Redesigning a minibinder for a bacterial activator domain protein

The target was a bacterial transcriptional activator domain-containing protein from Myxococcia.

Target sequence, possibly a single domain: MRTERVFDMWRRGEVTLAELRGITPAEMEAARAAAGKLMQAGALREAEEILAGLALYDPFQSATWRLLEDLYRRRGNLESARLFCDIGRAVA

Starting binder: MREEILDKMFKVLFGGSFEDYKKQIEEYFEAYFDFLEEKGPEDITDEDEEEFYKLATKKYKDNPPFIKLLRVEFKFGKALRKINKD

Computed backbone of the complex, before any changes:
Amino acid sequence: MRTERVFDMWRRGEVTLAELRGITPAEMEAARAAAGKLMQAGALREAEEILAGLALYDPFQSATWRLLEDLYRRRGNLESARLFCDIGRAVA
Amino acid sequence: MREEILDKMFKVLFGGSFEDYKKQIEEYFEAYFDFLEEKGPEDITDEDEEEFYKLATKKYKDNPPFIKLLRVEFKFGKALRKINKD
Repeated sequence: MRTERVFDMWRRGEVTLAELRGITPAEMEAARAAAGKLMQAGALREAEEILAGLALYDPFQSATWRLLEDLYRRRGNLESARLFCDIGRAVA
Repeated sequence: MREEILDKMFKVLFGGSFEDYKKQIEEYFEAYFDFLEEKGPEDITDEDEEEFYKLATKKYKDNPPFIKLLRVEFKFGKALRKINKD
């Protein structure tokens, strides 16, 4: 089955959900840029919703994790910020 | 060690181990991909996506960490359509 084989690849990190859904790198970058703008405007909840989705759909982009780190530092949640930083370093 | 990254991502974002949600994730995305094929990706409306999200939330209501994942997926899909309409 296509779904069973593809899910095994996703589980191993060989394909991302973005790739499975046909979301292009440009669309993912546009979403990341939009989240960055929302952060600069102070709209942290909206930014987090986009960033969490970016992380789910492609966890292998360190830029996503750096923005999540910054967002959580702004909220004063330094423990979560450190976890996001560690993930960002692991994928870099 | 890409599998470890997925596990870390699940723990940090949803509060659980990737292995704990493996079967539910597979079930959900299989159903979602079938939904997309049936409706045609270009014909799916925000209302269609919300209805699918509500049904999934009801199906997995006894799994709060997975409900959190469903909310992230729904919110991201909505944001992505808005951002990329231009």

All structures, and all verdicts on whether binding rose, fell or held, were computed rather than measured.

Round 1 tried E73D on the starting design, the initial reference. In binder helix 4, Glu73 formed a salt bridge with target Arg21 and a hydrogen bond with target Tyr57. The binder bearing E73D was predicted to stick better and became the reference. Asp73 kept the hydrogen bond but lost the bridge, so the contacts did not explain the gain.

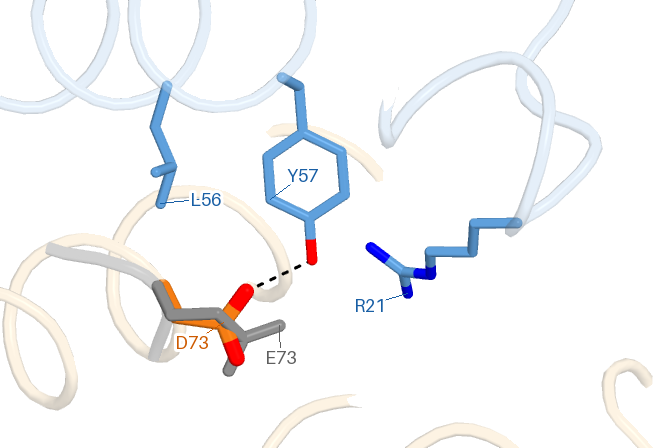
E73D, with the old side chain gray, the new one orange, and target Arg21, Leu56 and Tyr57 blue. Here and below, any dashes link polar atoms that lie close in one sampled model; some don't hold up in repeat predictions, and the text doesn't count them.

Round 2 paired R2F with F76Y. In helix 1, Arg2 hydrogen-bonded to the backbone of target Gly13, while Phe76 in helix 4 lay against target Ile50, Gly53, Leu54 and Tyr57. Affinity was estimated to be far lower than the reference's. Phe2 lost the hydrogen bond, and Tyr76 brought a hydroxyl to a largely nonpolar patch. Either could have been responsible.

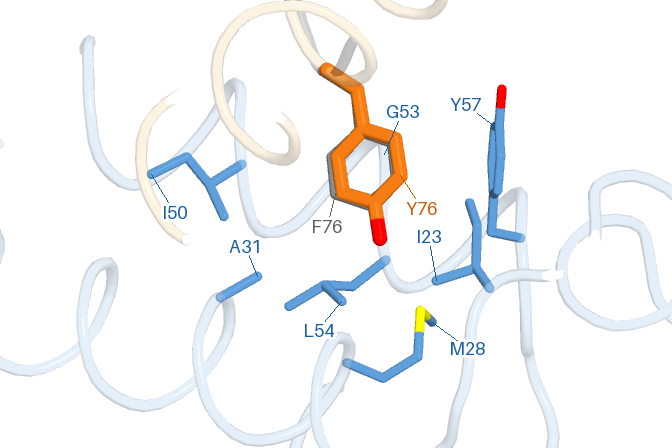
F76Y among target Met28, Ile50, Leu54 and Tyr57.

Round 3 made E49N in helix 3, where the binder's Glu49 paired with target Arg21. Predicted engagement of the target persisted about unchanged, and the replacement was not kept. Asn49 found no lasting partner, suggesting that this salt bridge was dispensable.

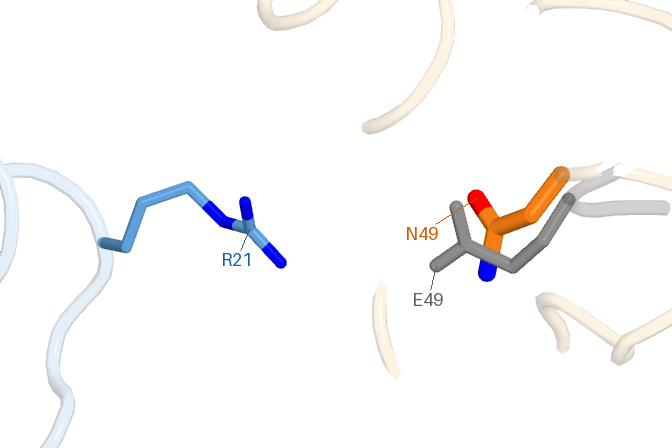
E49N beside target Arg21.

Round 4 combined K22L and F29L in helix 2. Lys22 sat near the like-charged target Arg11, and Phe29 touched target Phe7, Leu17 and Tyr57. With both in place, the modelled binder appeared to match the reference, which stayed. Leu22 met target Phe7 and Arg11, while Leu29 only grazed the surface.

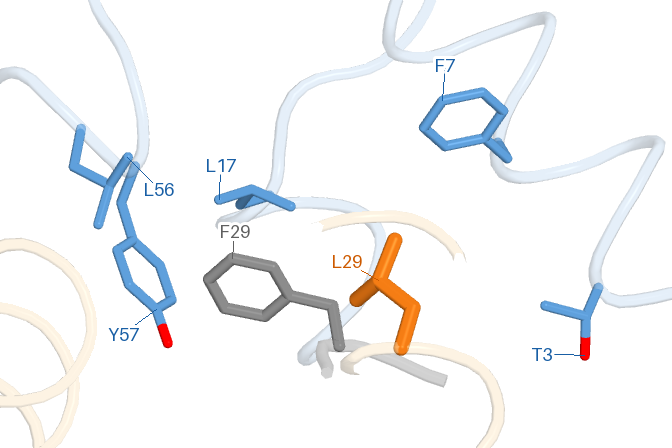
F29L near target Thr3, Phe7, Leu17 and Tyr57.

Round 5 introduced D73I and A79F in helix 4, where Asp73 hydrogen-bonded to target Tyr57 and Ala79 touched target Ile50. The change was predicted to hurt binding. Phe79 additionally reached target Ala31 and Ala34, while Ile73 rested on target Leu56 and Tyr57, with only a backbone hydrogen bond. Losing the carboxylate or crowding position 79 may have outweighed the added packing.

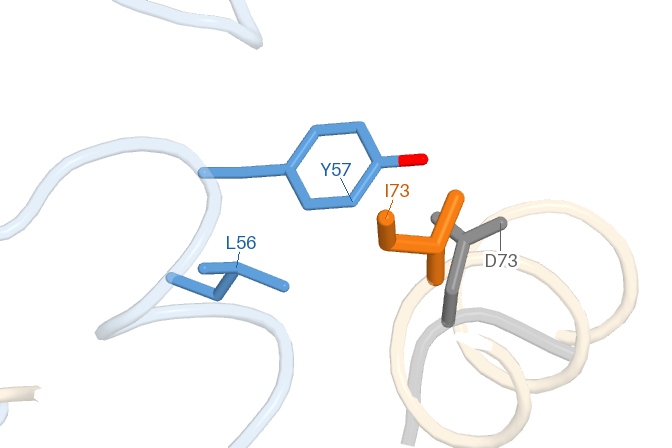
D73I beside target Leu56 and Tyr57.

Round 6 tested F29L alone, removing the ring that touched target Phe7, Leu17 and Tyr57. This binder was expected to stick about as well as the reference and was set aside. Leu29 leaned on target Thr3 instead, so the ring seemed unnecessary.

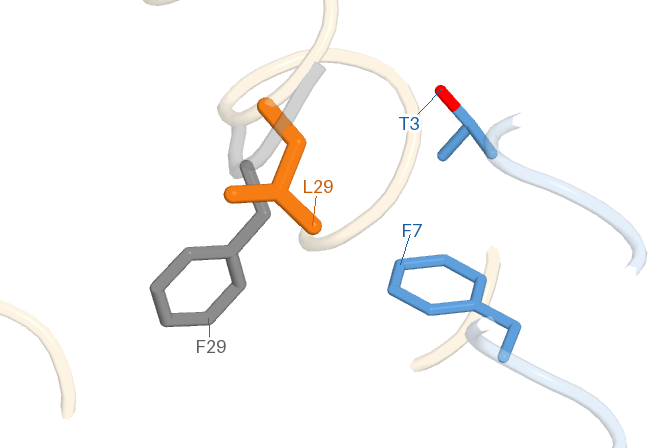
F29L near target Thr3 and Phe7, with the old binder laid onto the new pose.

Round 7 brought E3W, M9V and F10R to helix 1 and L36Y to helix 2. Glu3 touched target Arg12, Met9 target Leu56 and Trp65, Phe10 target Trp10, and Leu36 target Arg21. Estimated affinity fell far below the reference's. Trp3 met target Trp10 and Arg11, Val9 retained only target Trp65, and Arg10 and Tyr36 had no stable partners. Stripping hydrophobic packing from positions 9 and 10 was a plausible cause, though not isolated.

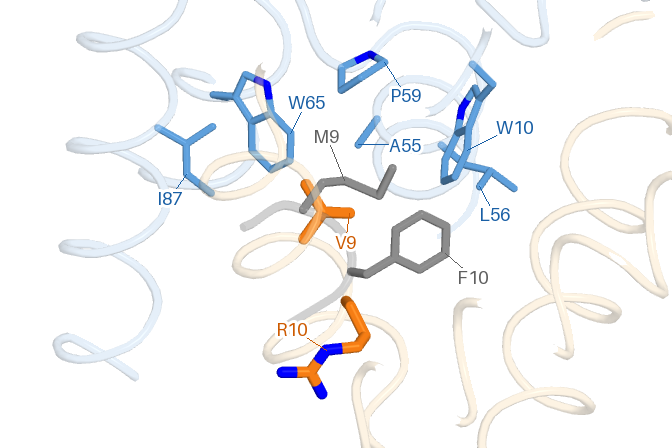
M9V and F10R near target Trp10, Leu56 and Trp65.

Round 8 tried E3D and L6Y in helix 1, where Glu3 touched target Arg12 and Leu6 target Arg11. Computed engagement held roughly steady, and neither was kept. Asp3 hardly reached the target, while Tyr6 hydrogen-bonded to target Trp10 and met target Pro59 and Phe60. Packing lost farther along the helix may have offset this.

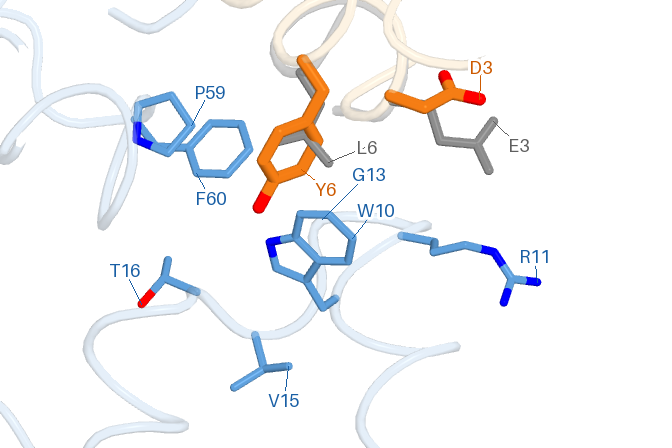
L6Y and E3D near target Trp10, Arg11, Pro59 and Phe60.

Round 9 joined E37M with N84K. Glu37 in helix 2 had no regular contact, and Asn84 in helix 4 touched target Glu27. With these in place, the binder appeared in the prediction to equal the reference, which was retained. Met37 remained unengaged, and Lys84 formed a salt bridge with target Glu27 to no evident benefit.

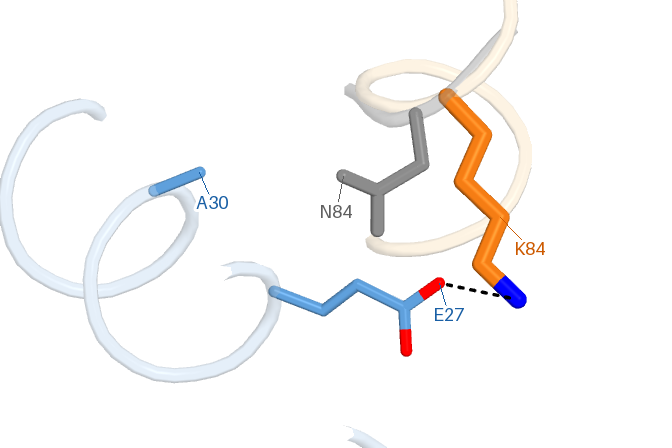
N84K beside target Glu27 and Ala30.

Round 10 combined L6I, F18A, F29L and G77R. Leu6 touched target Arg11, Phe18 in helix 2 target Trp10 and Arg11, and Phe29 target Phe7, Leu17 and Tyr57. Gly77 in helix 4 just brushed target Arg21. The change was predicted to help binding, and all four entered the reference. Ile6 spanned target Trp10, Arg11 and Phe60, Ala18 kept target Trp10, Leu29 met target Thr3, and Arg77 approached target Arg21 despite their like charges. Binder Glu3 and Asp7 gained salt bridges to target Arg11, perhaps given room by the smaller Ala18, but no single replacement could be credited.

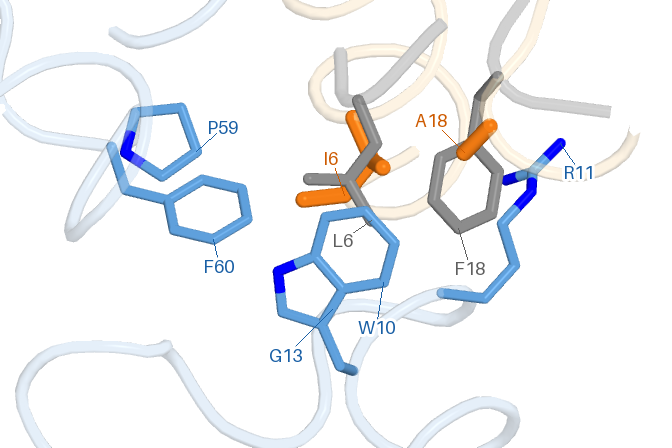
L6I and F18A near target Trp10, Arg11 and Phe60.

Round 11 paired E26K with N84K. Glu26 in helix 2 lay against target Glu4, and Asn84 against target Glu27. The binder bearing both was predicted to stick better and became the reference. Each lysine formed a salt bridge with its neighboring glutamate, and Lys26 also touched target Phe7. Since N84K had shown no benefit in round 9, turning repulsion into attraction at position 26 seemed the likelier cause, though it was not tested alone.

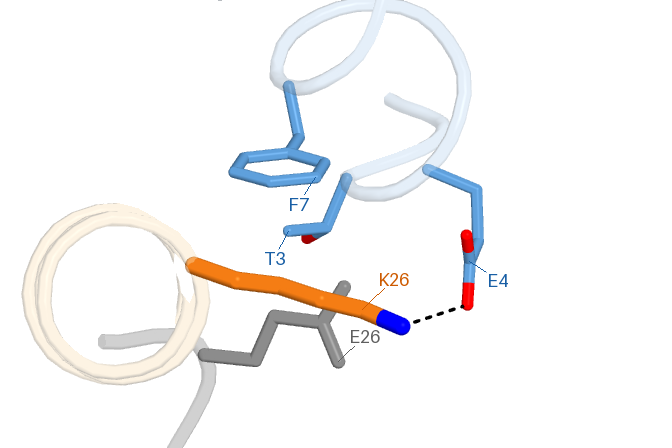
E26K beside target Thr3, Glu4 and Phe7.

Round 12 made F76N, replacing a ring nestled among target Met28, Ala31, Ile50, Gly53, Leu54 and Tyr57. The variant's affinity was estimated to be far lower than the reference's. Asn76 reached only target Gly53 and Tyr57, and was probably too small and polar for this greasy pocket.

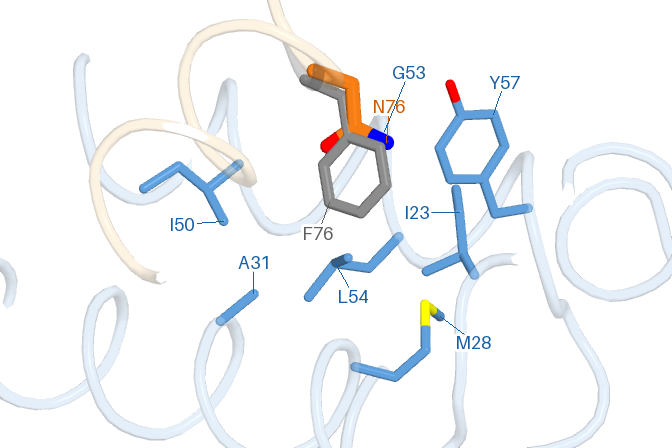
F76N among target Met28, Ala31, Ile50, Leu54 and Tyr57.

Round 13 tried I25F and R77Q. Ile25 in helix 2 touched target Trp10. Arg77 now hydrogen-bonded to the backbone of target Arg21 and lay along target Ile23 and Tyr57. Predicted engagement waned sharply against the reference. Phe25 added target Phe7 and Leu17, while Gln77 made only a hydrogen bond to target Tyr57. Either the loss of arginine's reach or the bulkier ring could have unsettled the fit.

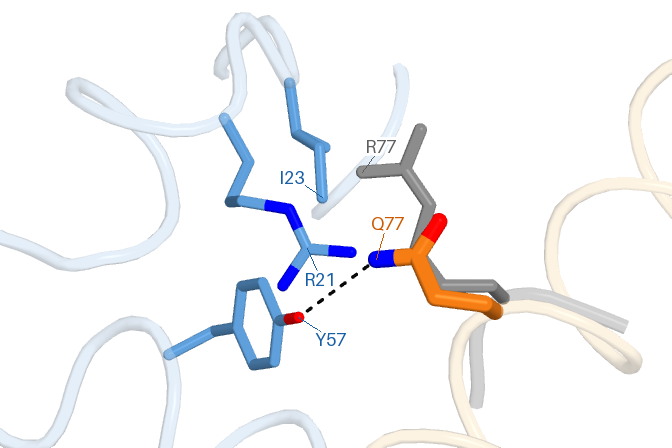
R77Q beside target Arg21, Ile23 and Tyr57.

Round 14 put F76L into the pocket lined by target Met28, Ala31, Ile50 and their neighbors. With it in place, the modelled binder appeared to match the reference, so Phe76 stayed. Leu76 held target Gly53, Leu54 and Tyr57, suggesting that nonpolar bulk mattered more than aromaticity.

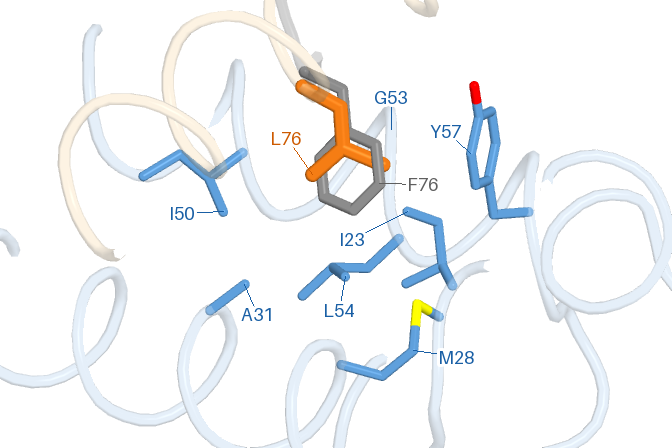
F76L among target Met28, Ile50, Gly53, Leu54 and Tyr57.

Round 15 combined V12A, Y28F, Y53F and R77Q. Val12 in helix 1 touched target Leu83, Phe84 and Ile87, while binder Tyr28 (helix 2), Tyr53 (helix 3) and Arg77 all hydrogen-bonded to target Arg21. The change was computed to hurt binding badly. Ala12 kept only target Phe84, both new phenylalanines disengaged, and Gln77 again bonded to target Tyr57. Dismantling the polar network and thinning the packing may both have contributed.

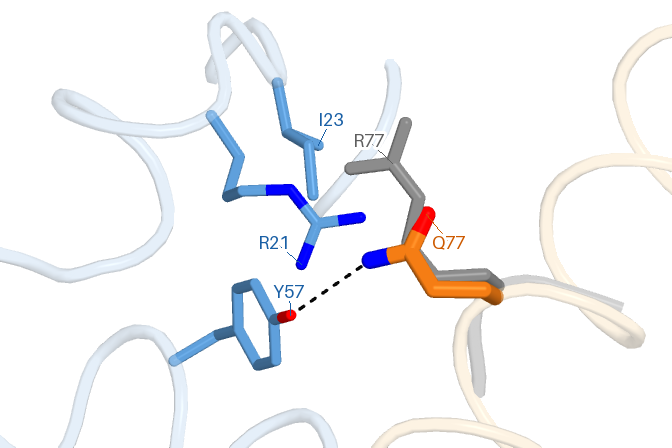
R77Q with target Arg21, Ile23 and Tyr57.

Round 16 made Y32S and F33L in helix 2, along with E49D and R77K. Binder Tyr32, Glu49 and Arg77 all engaged target Arg21, and Phe33 touched target Thr3 and Val6. This binder was predicted to stick less well than the reference. Ser32 kept a hydrogen bond to target Arg21, but Asp49 lost the salt bridge, Leu33 merely skimmed target Leu20, and Lys77 retained the nearby like charge without arginine's bonding or packing. The shorter side chains probably reached their partners poorly.

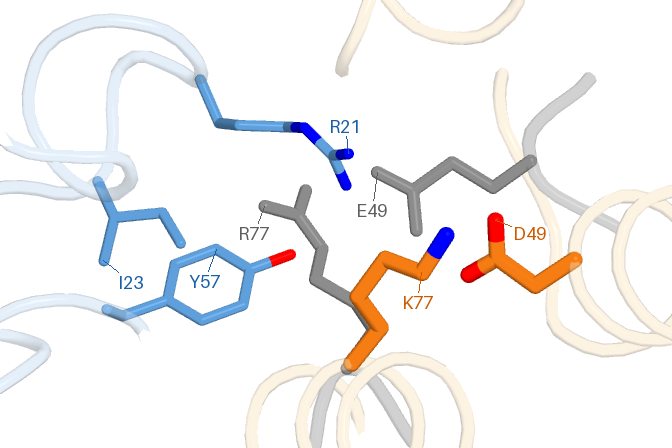
R77K and E49D near target Arg21, Ile23 and Tyr57.

The best design came from round 11 and carried L6I, F18A, E26K, F29L, E73D, G77R and N84K. It was predicted to bind far better than the start, with a confidently modelled interface.

Its sequence: MREEIIDKMFKVLFGGSAEDYKKQIKEYLEAYFDFLEEKGPEDITDEDEEEFYKLATKKYKDNPPFIKLLRVDFKFRKALRKIKKD

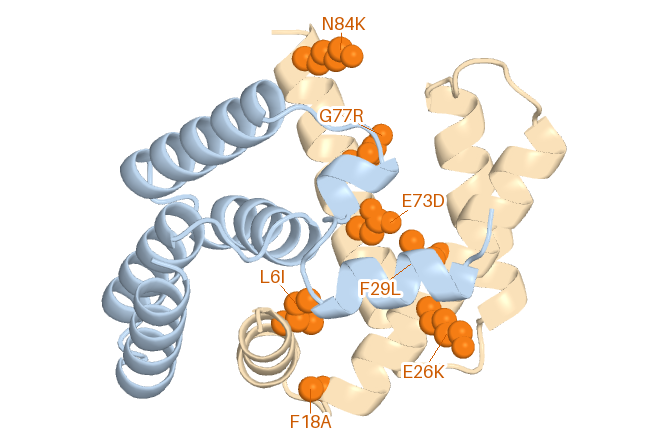
The whole complex, with the target pale blue, the binder pale orange and the side chains that differ from the start as orange spheres.

Overall, the predictions favored a large nonpolar side chain at binder position 76, where phenylalanine or leucine served and asparagine did not. They also favored a hydrophobic face on helix 1, with Ile6, Met9, Phe10 and Val12 covering the target around Trp10, Leu56, Trp65 and Phe84, although that evidence came from grouped replacements.

Around target Arg21 and Tyr57, they favored aspartate at binder position 73 and, less certainly, arginine at 77 and tyrosines at 28, 32 and 53. Lysines at 26 and 84, taken together, suited the target's Glu4 and Glu27, while binder positions 29 and 49 tolerated change. By these predictions, the things to avoid were polarity at position 76, smaller or charged residues at 9, 10 and 12, and loss of the hydrogen bonds around target Arg21.